Researcher: The target is a NIPSNAP domain-containing protein: MLVEQRTYWLKPGSVSTFLSLYEAEGLAIQAGALGRLLGYYFSETGDLNRVIQLWGFDSFEDRTRRKAILSGNPQWKSFVGRAGSMIERQSTELLTPAPFSPVS

The starting antibody Fv, numbered sequentially along each chain, is: VH: QVQLVQSGAEVKKPGASVKVSCKAFGYTFTDDYIHWVRQAPGQGLEWVGWIFPRRDRTRYAQKFQGRVTMTRDTSISTAYMELSRLRSDDTAVYYCARVTYSYFTELQSWGQGTMVTVSS VL: DIQMTQSPSSVSASVGDRVTIACQASQYIYDFLNWYQQRPGKAPQLLIYAASRLQSGVPSRFSGSGSGTDFTLTINSLQPEDFATYYCQQHYSLPWTFGGGTKLEIK

Co-folded model of the target and the binder:
């Protein structure tokens, strides 16, 4: 399994608003397209105003296909159009689960 | 074992309301979505909406907006669907079903169904 | 809304037969399609997800295929327990929508 960690740095004070909008309008579409949500977090310490997401994929090719489908989904595009102004920066990292990880 | 147990059959007059319960066993109730799906006699399945019990968040199919309310009581692991201003074409079996947070799209565990009959 | 059309609405078959059920979406839904089996008097149960992947515990005589708008459920070598109604369901777009069902009856 391949794991993607996505990090958004949100405008200060917008974490609660972003999470509320995402839950209502984005989560079902993103999770349906990407297939496996492993965790969704926001920062308590360090660089504040972050959301951190973990997504599981069968392979790099599976990830490429699913992300292309997501980006073309009109309901996802509508969500991004409304939420995007809250996102100041984002990054992704591809990870391999260790053999003892509860998620493999 | 995951189990969803629904309230018993109901007979209602047009214009009344009905409230169906769905009690969850075998998992942490606040972790997963509860979807409601109905099936009129001899007909197919129709999605009504969902509730996320942790945050009392809901989404309804447009057809039911204004008539349906989904609620929950997390202290007893129970979800509710209330449908108001009933009419005869609301006669159906109403199912609750669980969608796991990690596999967000599959109605994996279903309640036994609740028959709601609307007749004058 | 995405409309899901199943055909045939019913089919009569004998134990051991091969049956094919079709499902068509009104819009491109990639492989975002589930199949459910509903036995008489019971709740539906998930059979196939992602158009072609068998749910845990589902016999290998069931298979799903298709992508885009046209999908097929195939049952090889029908067993007595397979006489039920089958529904497809899309999850590409909200609201989620189901096909009208295909009733599989014993001949």
């Amino acid at each position: 399994m391949l794991v993607e960690q996505r990090t958004y740095w949100l405008k200060p004070g917008s974490v609660s608003t972003f999470l509320s909008l995402y839950e209502a309008e984005g989560l079902a579409i993103q999770a349906g397209a990407l297939g496996r949500l492993l965790g969704y977090y926001f920062s308590e310490t360090g660089d504040l105003n972050r959301v951190i997401q973990l997504w599981g994929f069968d392979s790099f090719e599976d990830r490429t296909r699913r992300k292309a489908i997501l980006s073309g989904n009109p309901q996802w595009k509508s969500f991004v159009g409304r939420a995007g102004s809250m996102i100041e920066r984002q990054s992704t990292e591809l990870l391999t689960p260790a053999p003892f990880s509860p998620v493999s | 074992q995951v189990q969803l147990v629904q309230s018993g059959a109901e007979v209602k007059k047009p214009g009344a309301s009905v409230k169906v319960s769905c009690k969850a066993f075998g998992y942490t109730f606040t972790d997963d979505y509860i979807h409601w799906v109905r099936q009129a006699p001899g007909q197919g399945l129709e999605w009504v909406g969902w509730i996320f019990p942790r945050r009392d968040r809901t989404r309804y199919a447009q057809k039911f907006q204004g008539r349906v309310t989904m609620t929950r009581d997390t202290s007893i692991s129970t979800a509710y669907m209330e449908l108001s201003r009933l009419r005869s074409d609301d006669t159906a079996v109403y199912y609750c079903a669980r969608v796991t947070y990690s596999y967000f799209t599959e109605l994996q565990s279903w309640g036994q169904g609740t028959m709601v009959t609307v007749s004058s | 809304d995405i409309q899901m059309t199943q055909s045939p609405s019913s089919v009569s078959a004998s134990v051991g037969d091969r049956v094919t059920i079709a499902c068509q979406a009104s819009q491109y839904i990639y492989d975002f399609l589930n199949w459910y089996q509903q036995r008489p008097g019971k709740a539906p149960q998930l059979l196939i997800y992602a158009a072609s992947r068998l749910q845990s515990g589902v016999p290998s005589r069931f298979s799903g295929s298709g992508s885009g708008t046209d999908f097929t459920l195939t049952i090889n070598s029908l067993q007595p327990e397979d006489f039920a109604t089958y529904y497809c369901q899309q999850h590409y777009s909200l609201p989620w929508t189901f096909g009208g069902g295909t009733k599989l009856e014993i001949k």

Modeller: All structures and binding outcomes here are computed predictions, not measurements.

Researcher: What does S to E at heavy-chain position 102 do to the starting design?

Modeller: It is expected to hurt. S102, in CDR-H3, only grazes target G35, R36 and L37, so a longer, charged side chain may fit poorly. The mutant cannot be placed reliably, and the start remains the parent.

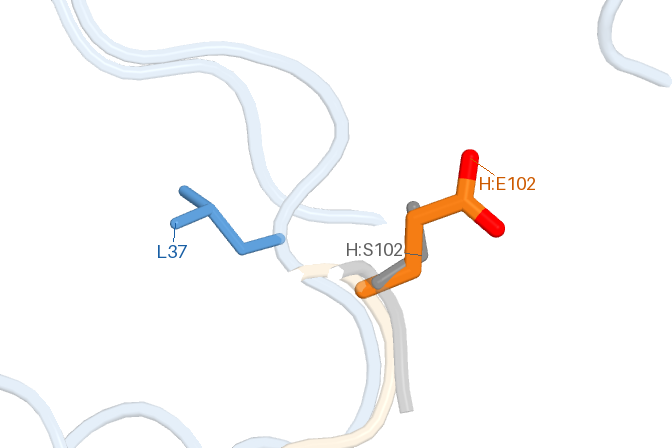
Heavy-chain S to E at position 102, with the old side chain gray, the new one orange and target L37 blue. Throughout, dashed lines are the polar contacts of just the one model drawn; a bond that most other predictions lack is treated as absent in the text.

Researcher: What about Y to M at heavy-chain position 33, with D to Y at light-chain position 31?

Modeller: Predicted binding is weaker. In the parent, Y33 rests against target L27 and D31 forms a salt bridge with target R65. Tyrosine cannot supply that negative charge, but the new pose is uncertain and either mutation could be responsible.

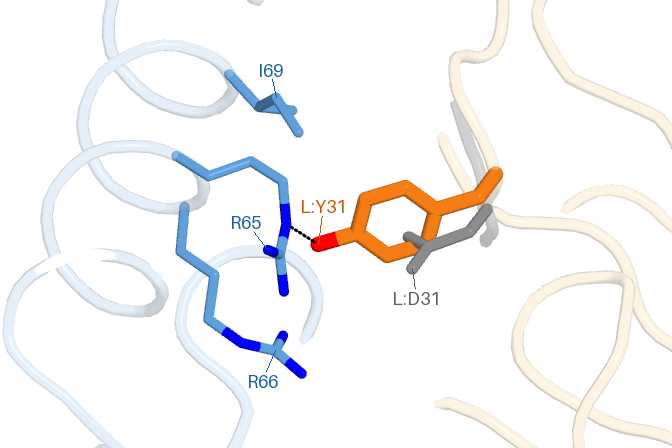
Light-chain D to Y at position 31, with target R65, R66 and I69.

Researcher: And T to S at heavy-chain position 105?

Modeller: The modelled interaction gets weaker. T105 lies against target G32. The new contacts are unresolved, but threonine's extra methyl may help cover a helix surface where glycine offers no side chain.

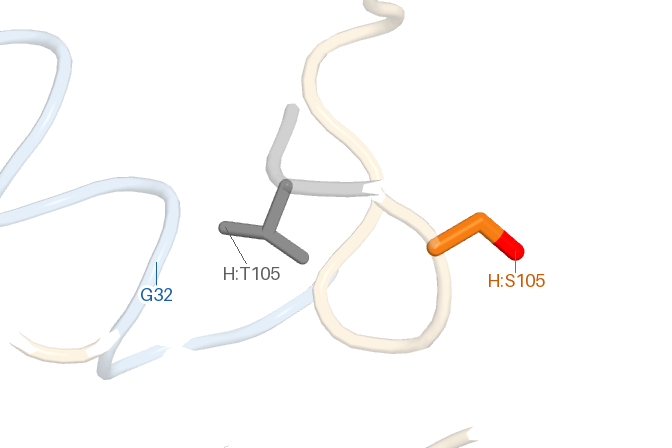
Heavy-chain T to S at position 105, overlaid on the parent's pose, with target G32.

Researcher: How about Y to L at heavy-chain position 101, plus H to Q at light-chain position 91?

Modeller: That pair is expected to hurt. Y101 packs against target L37, while H91 just brushes target G32. Losing the broad aromatic ring is a plausible cost, though this design has no dependable pose and does not separate the mutations.

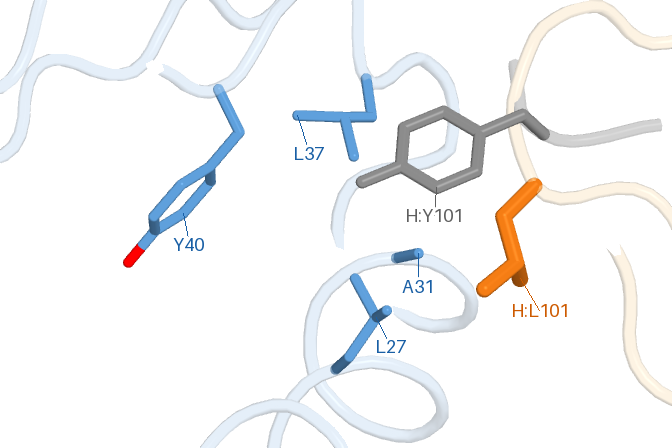
Heavy-chain Y to L at position 101, with target L27, A31, L37 and Y40.

Researcher: Suppose the heavy chain takes R to T at position 57 and S to T at position 102.

Modeller: Predicted binding is weaker. R57, in CDR-H2, hydrogen-bonds to target S20 and makes both packing contact and a salt bridge with target E23, whereas S102 makes only glancing contact. Threonine lacks arginine's reach and charge, which casts suspicion on position 57, but the new arrangement is unclear.

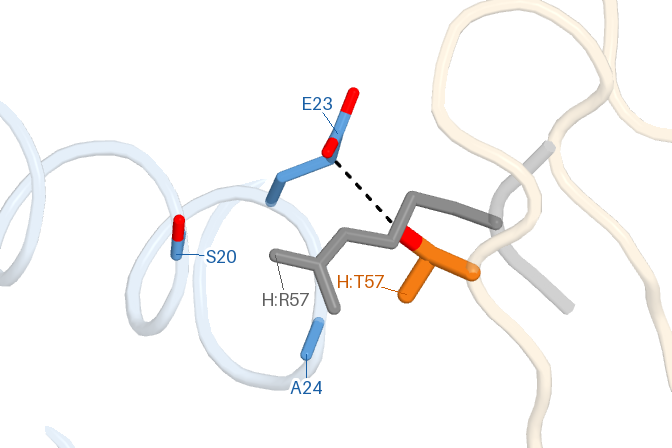
Heavy-chain R to T at position 57, with target S20, E23 and A24.

Researcher: What happens with F to E at light-chain position 32?

Modeller: The modelled interaction gets stronger, and this design becomes the parent. In CDR-L1, the phenylalanine lies against target G32, A33 and I69; glutamate keeps only the G32 contact. Elsewhere, heavy-chain Y33 gains a hydrogen bond to target E23, and heavy-chain W50 settles against that same residue. Since local packing shrinks, the benefit may come from how the whole antibody sits.

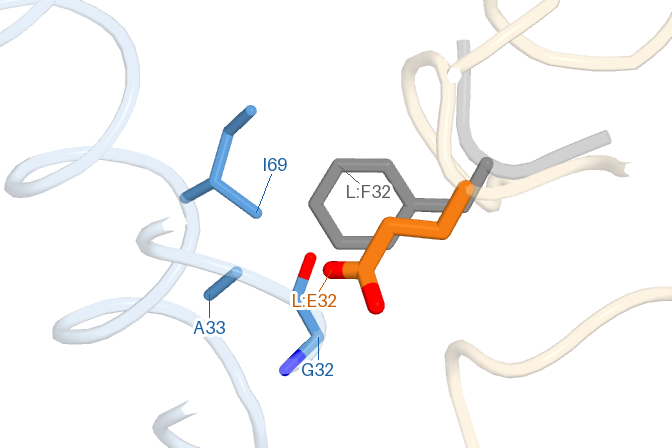
Light-chain F to E at position 32, with target G32, A33 and I69.

Researcher: On that parent, what about R to G at heavy-chain position 55 and L to N at light-chain position 94?

Modeller: Predicted binding is much weaker. R55 forms a salt bridge with target E23. L94, in CDR-L3, packs against target I29 and hydrogen-bonds through its backbone to target Q75. Removing either the charge or the hydrophobic contact could matter, and no trustworthy pose emerges to tell them apart.

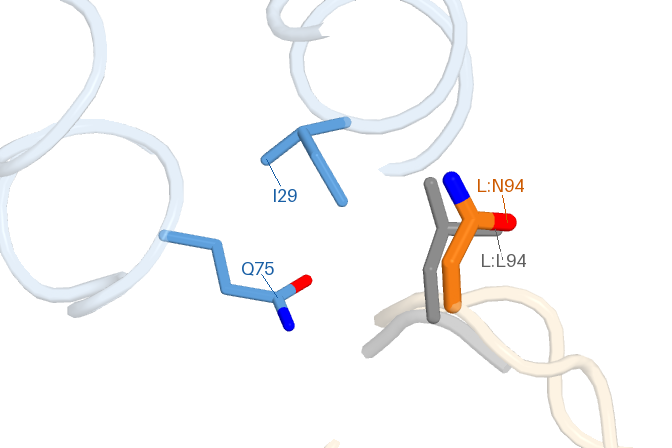
Light-chain L to N at position 94, overlaid on the parent's pose, with target I29 and Q75.

Researcher: How does S to E at heavy-chain position 102 fare in this background?

Modeller: It is expected to hurt badly. Here S102 shares a backbone-to-backbone hydrogen bond with target L37. The mutant's placement is uncertain, but glutamate's poor showing in both parents suggests that it obstructs this close approach.

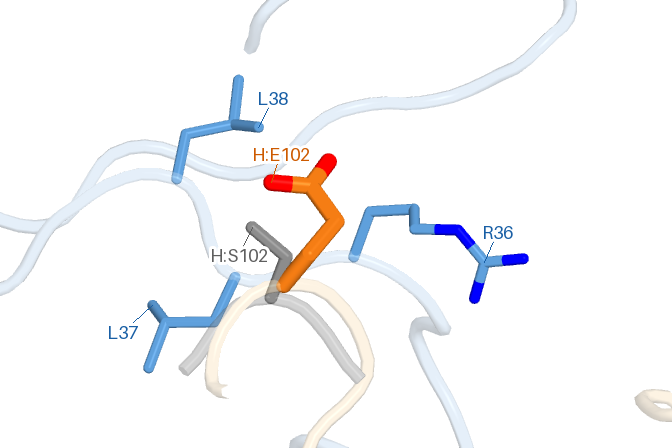
Heavy-chain S to E at position 102, overlaid on the parent's pose, with target R36, L37 and L38.

Researcher: And L to I at light-chain position 94, alone?

Modeller: The modelled interaction gets much weaker. Whether leucine's contacts with target I29 and Q75 survive cannot be read from the prediction. Isoleucine is similarly hydrophobic but branches nearer the backbone, so shape probably matters here.

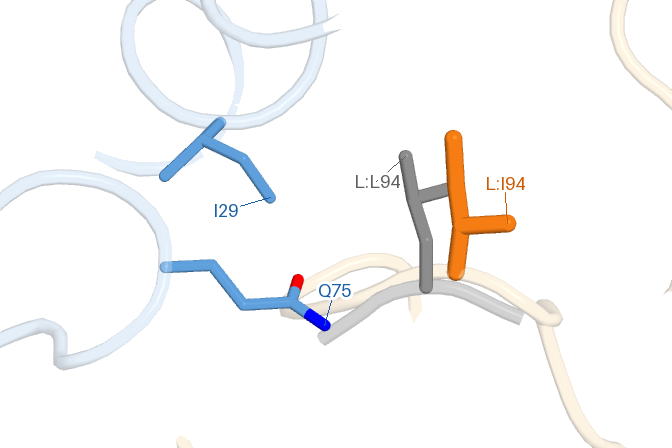
Light-chain L to I at position 94, overlaid on the parent's pose, with target I29 and Q75.

Researcher: What about L to H at light-chain position 94?

Modeller: Predicted binding is again far weaker, with no reliable geometry. A flat, polar ring may be unable to sit against target I29 as leucine does while holding the backbone near target Q75.

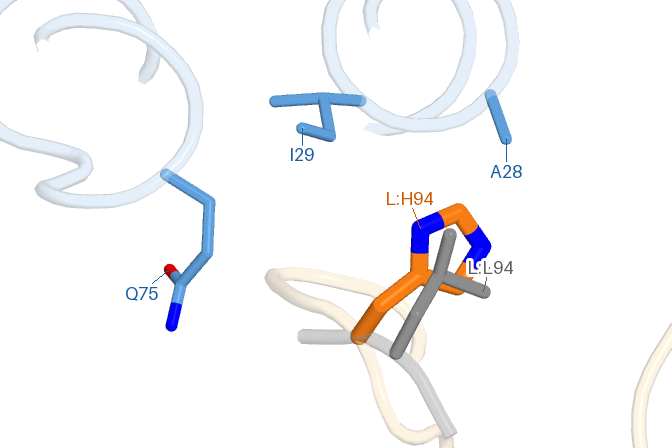
Light-chain L to H at position 94, with target A28, I29 and Q75.

Researcher: Take R to I at heavy-chain position 57 together with R to N at light-chain position 53.

Modeller: This is expected to hurt greatly. Isoleucine cannot reproduce R57's hydrogen bond to target S20 or salt bridge with target E23. R53, in CDR-L2, pairs with target D58 but also lies near target R36, R65 and R66, so asparagine would remove both attraction and repulsion. The new contacts are uncertain, and the blame cannot be divided.

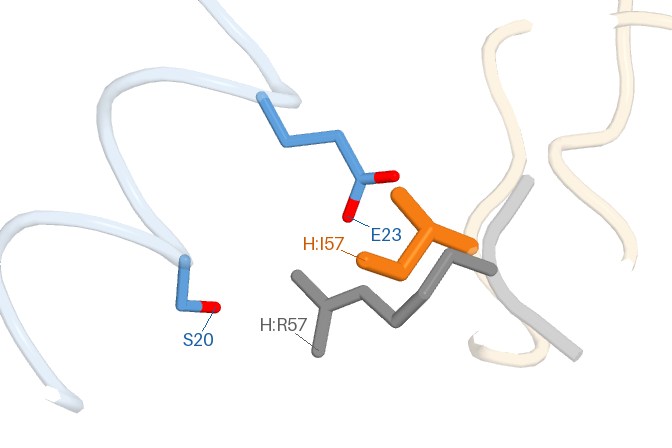
Heavy-chain R to I at position 57, overlaid on the parent's pose, with target S20 and E23.

Researcher: What does F to N at heavy-chain position 52 do?

Modeller: It is expected to help, and is carried forward. Phenylalanine only skims target E23, whereas asparagine hydrogen-bonds to it; an amide donor plausibly suits that carboxylate better. Heavy-chain Y101 also gains packing against target L37 and L38. In exchange, heavy-chain S102 and Y103 lose their respective hydrogen bonds to target L37 and R36, and light-chain L94 loses its packing against target I29.

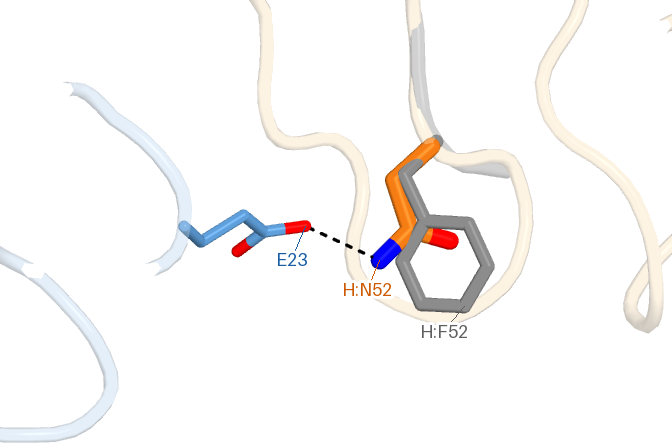
Heavy-chain F to N at position 52, with target E23.

Researcher: How about S to T at position 102 and E to R at position 106, both heavy-chain?

Modeller: Predicted binding is stronger, making this the parent. Where serine made only light contact, T102 packs against target R36, restores the backbone pairing with target L37 and adds another hydrogen bond to that residue's backbone. E106 had no steady contact, and R106 just reaches target G35. Threonine's contacts are more visible, but neither mutation can claim the credit alone.

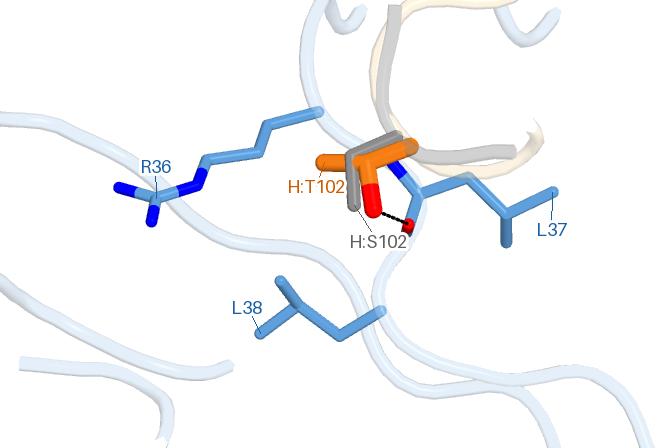
Heavy-chain S to T at position 102, with target R36, L37 and L38.

Researcher: And H to K at light-chain position 91?

Modeller: The modelled interaction gets weaker. Histidine rests against target G32, while lysine hydrogen-bonds to its backbone instead. Heavy-chain T102 also loses its extra bond to target L37. The new hydrogen bond apparently does not repay those losses.

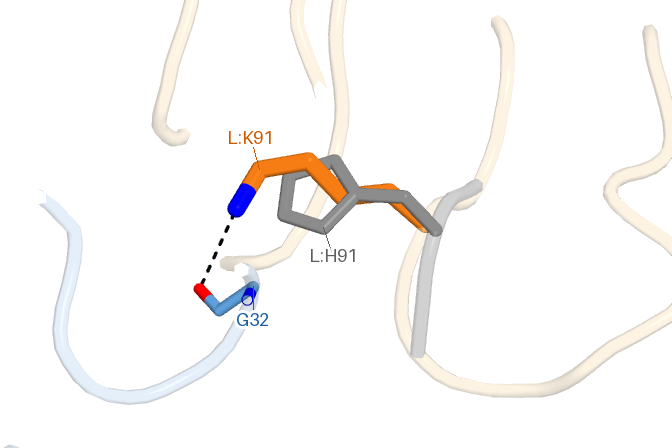
Light-chain H to K at position 91, with target G32.

Researcher: What follows from R to N at heavy-chain position 59?

Modeller: Predicted binding is about the same, so the parent stays. Asparagine keeps the hydrogen bond to the backbone of target A24 but gives up the salt bridge with target E25. Heavy-chain R57 gains a bond to the backbone of target S20, which may compensate.

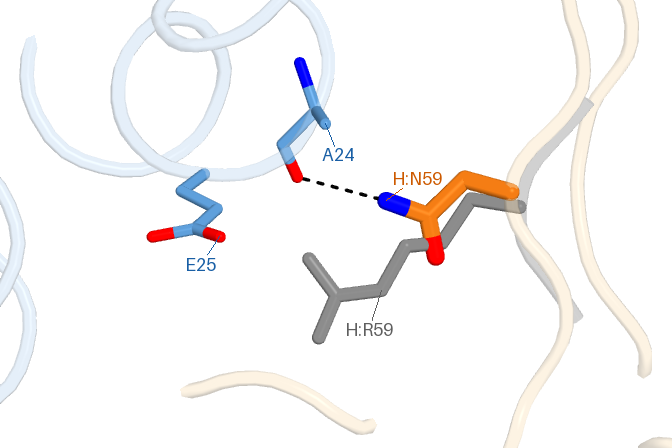
Heavy-chain R to N at position 59, with target A24 and E25.

Researcher: What about Y to W at heavy-chain position 33?

Modeller: The modelled interaction is essentially unchanged, and tyrosine is retained. Tryptophan still packs against target E23 and adds target L27, but loses the E23 hydrogen bond. Heavy-chain W50 shifts from target E23 to A28, and the E23 salt bridge passes from heavy-chain R57 to R55. These exchanges seem to cancel.

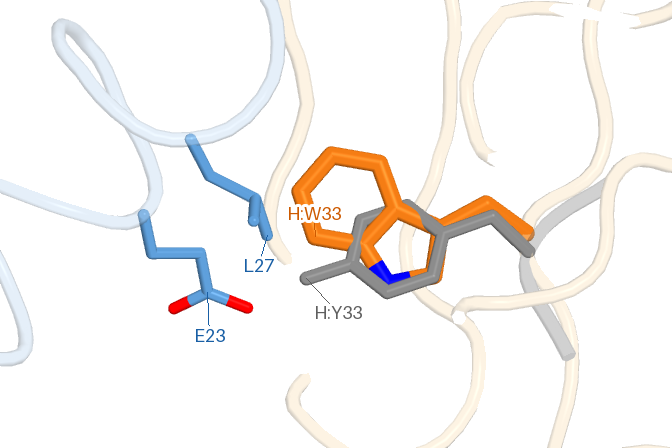
Heavy-chain Y to W at position 33, with target E23 and L27.

Researcher: And F to I at heavy-chain position 104?

Modeller: It is expected to make little difference, and is not kept. Phenylalanine covers target L27, A28 and A31; isoleucine retains L27 and A31. Heavy-chain Y33 picks up target L27, while heavy-chain T102 loses its extra bond to target L37. This nonpolar helix face seems to accept either shape.

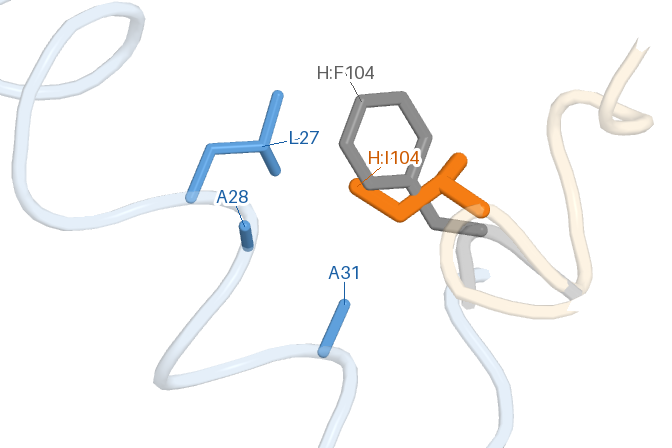
Heavy-chain F to I at position 104, with target L27, A28 and A31.

Researcher: What does R to G at heavy-chain position 106 do?

Modeller: Predicted binding is much weaker. Arginine only brushes target G35 and glycine has no steady contact, so direct contacts explain little. Along the heavy chain, however, T102 loses its packing against target R36 and its extra bond to target L37. F104 leaves target L27, which Y33 and Y101 now touch, and Y101 also reaches target A28. Glycine may loosen CDR-H3 and let it rearrange.

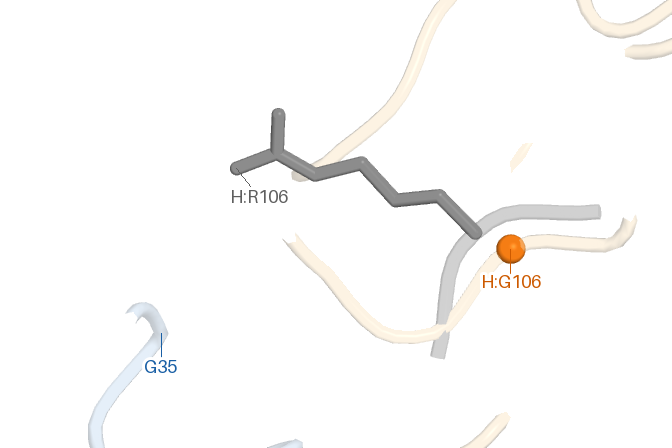
Heavy-chain R to G at position 106, with target G35.

Researcher: Which design ranks highest overall?

Modeller: The one combining light-chain F to E at position 32 with heavy-chain F to N at position 52, S to T at position 102 and E to R at position 106. Its predicted binding is far stronger than the start's, and its interface is modelled with confidence.

Its sequence is: VH: QVQLVQSGAEVKKPGASVKVSCKAFGYTFTDDYIHWVRQAPGQGLEWVGWINPRRDRTRYAQKFQGRVTMTRDTSISTAYMELSRLRSDDTAVYYCARVTYTYFTRLQSWGQGTMVTVSS VL: DIQMTQSPSSVSASVGDRVTIACQASQYIYDELNWYQQRPGKAPQLLIYAASRLQSGVPSRFSGSGSGTDFTLTINSLQPEDFATYYCQQHYSLPWTFGGGTKLEIK

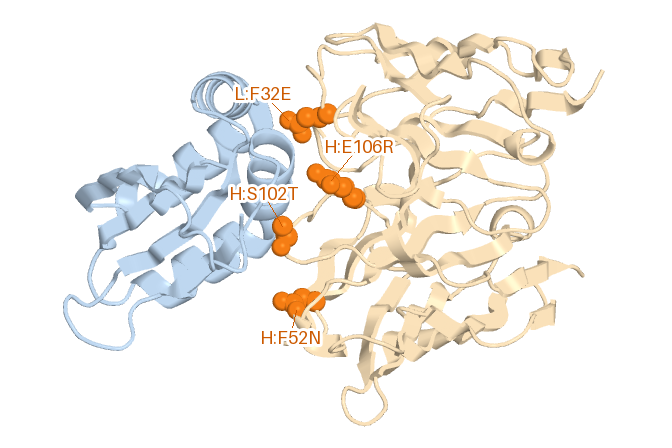
The whole final complex, with the target pale blue, the binder pale orange and side chains that differ from the start as orange spheres.

Researcher: So what does this target want from a binder?

Modeller: The predictions favor hydrogen-bond donors and positive charge around target E23, supplied by heavy-chain Y33, N52 and R57. Both designs replacing R57 fare worse, though each carries another mutation. There is some freedom nearby, with tryptophan tolerated at heavy-chain position 33 and asparagine at 59.

In CDR-H3, they favor a small hydroxyl-bearing residue at position 102 beside the backbone of target L37, a hydrophobic residue at 104 against target L27 and A31, and threonine at 105 over target G32. Heavy-chain Y101 and Y103 add packing and hydrogen bonds along target R36 to Y40.

On the light chain, they prefer glutamate to phenylalanine at position 32, histidine to lysine at 91, and leucine at 94, whose backbone bonds to target Q75. Light-chain D31 and R53 supply salt bridges to target R65 and D58.

They argue against glutamate at heavy-chain position 102, glycine at heavy-chain 106, and even conservative swaps such as serine at heavy-chain 105 or isoleucine at light-chain 94. A residue that hardly contacts the target may still matter by holding its loop in place.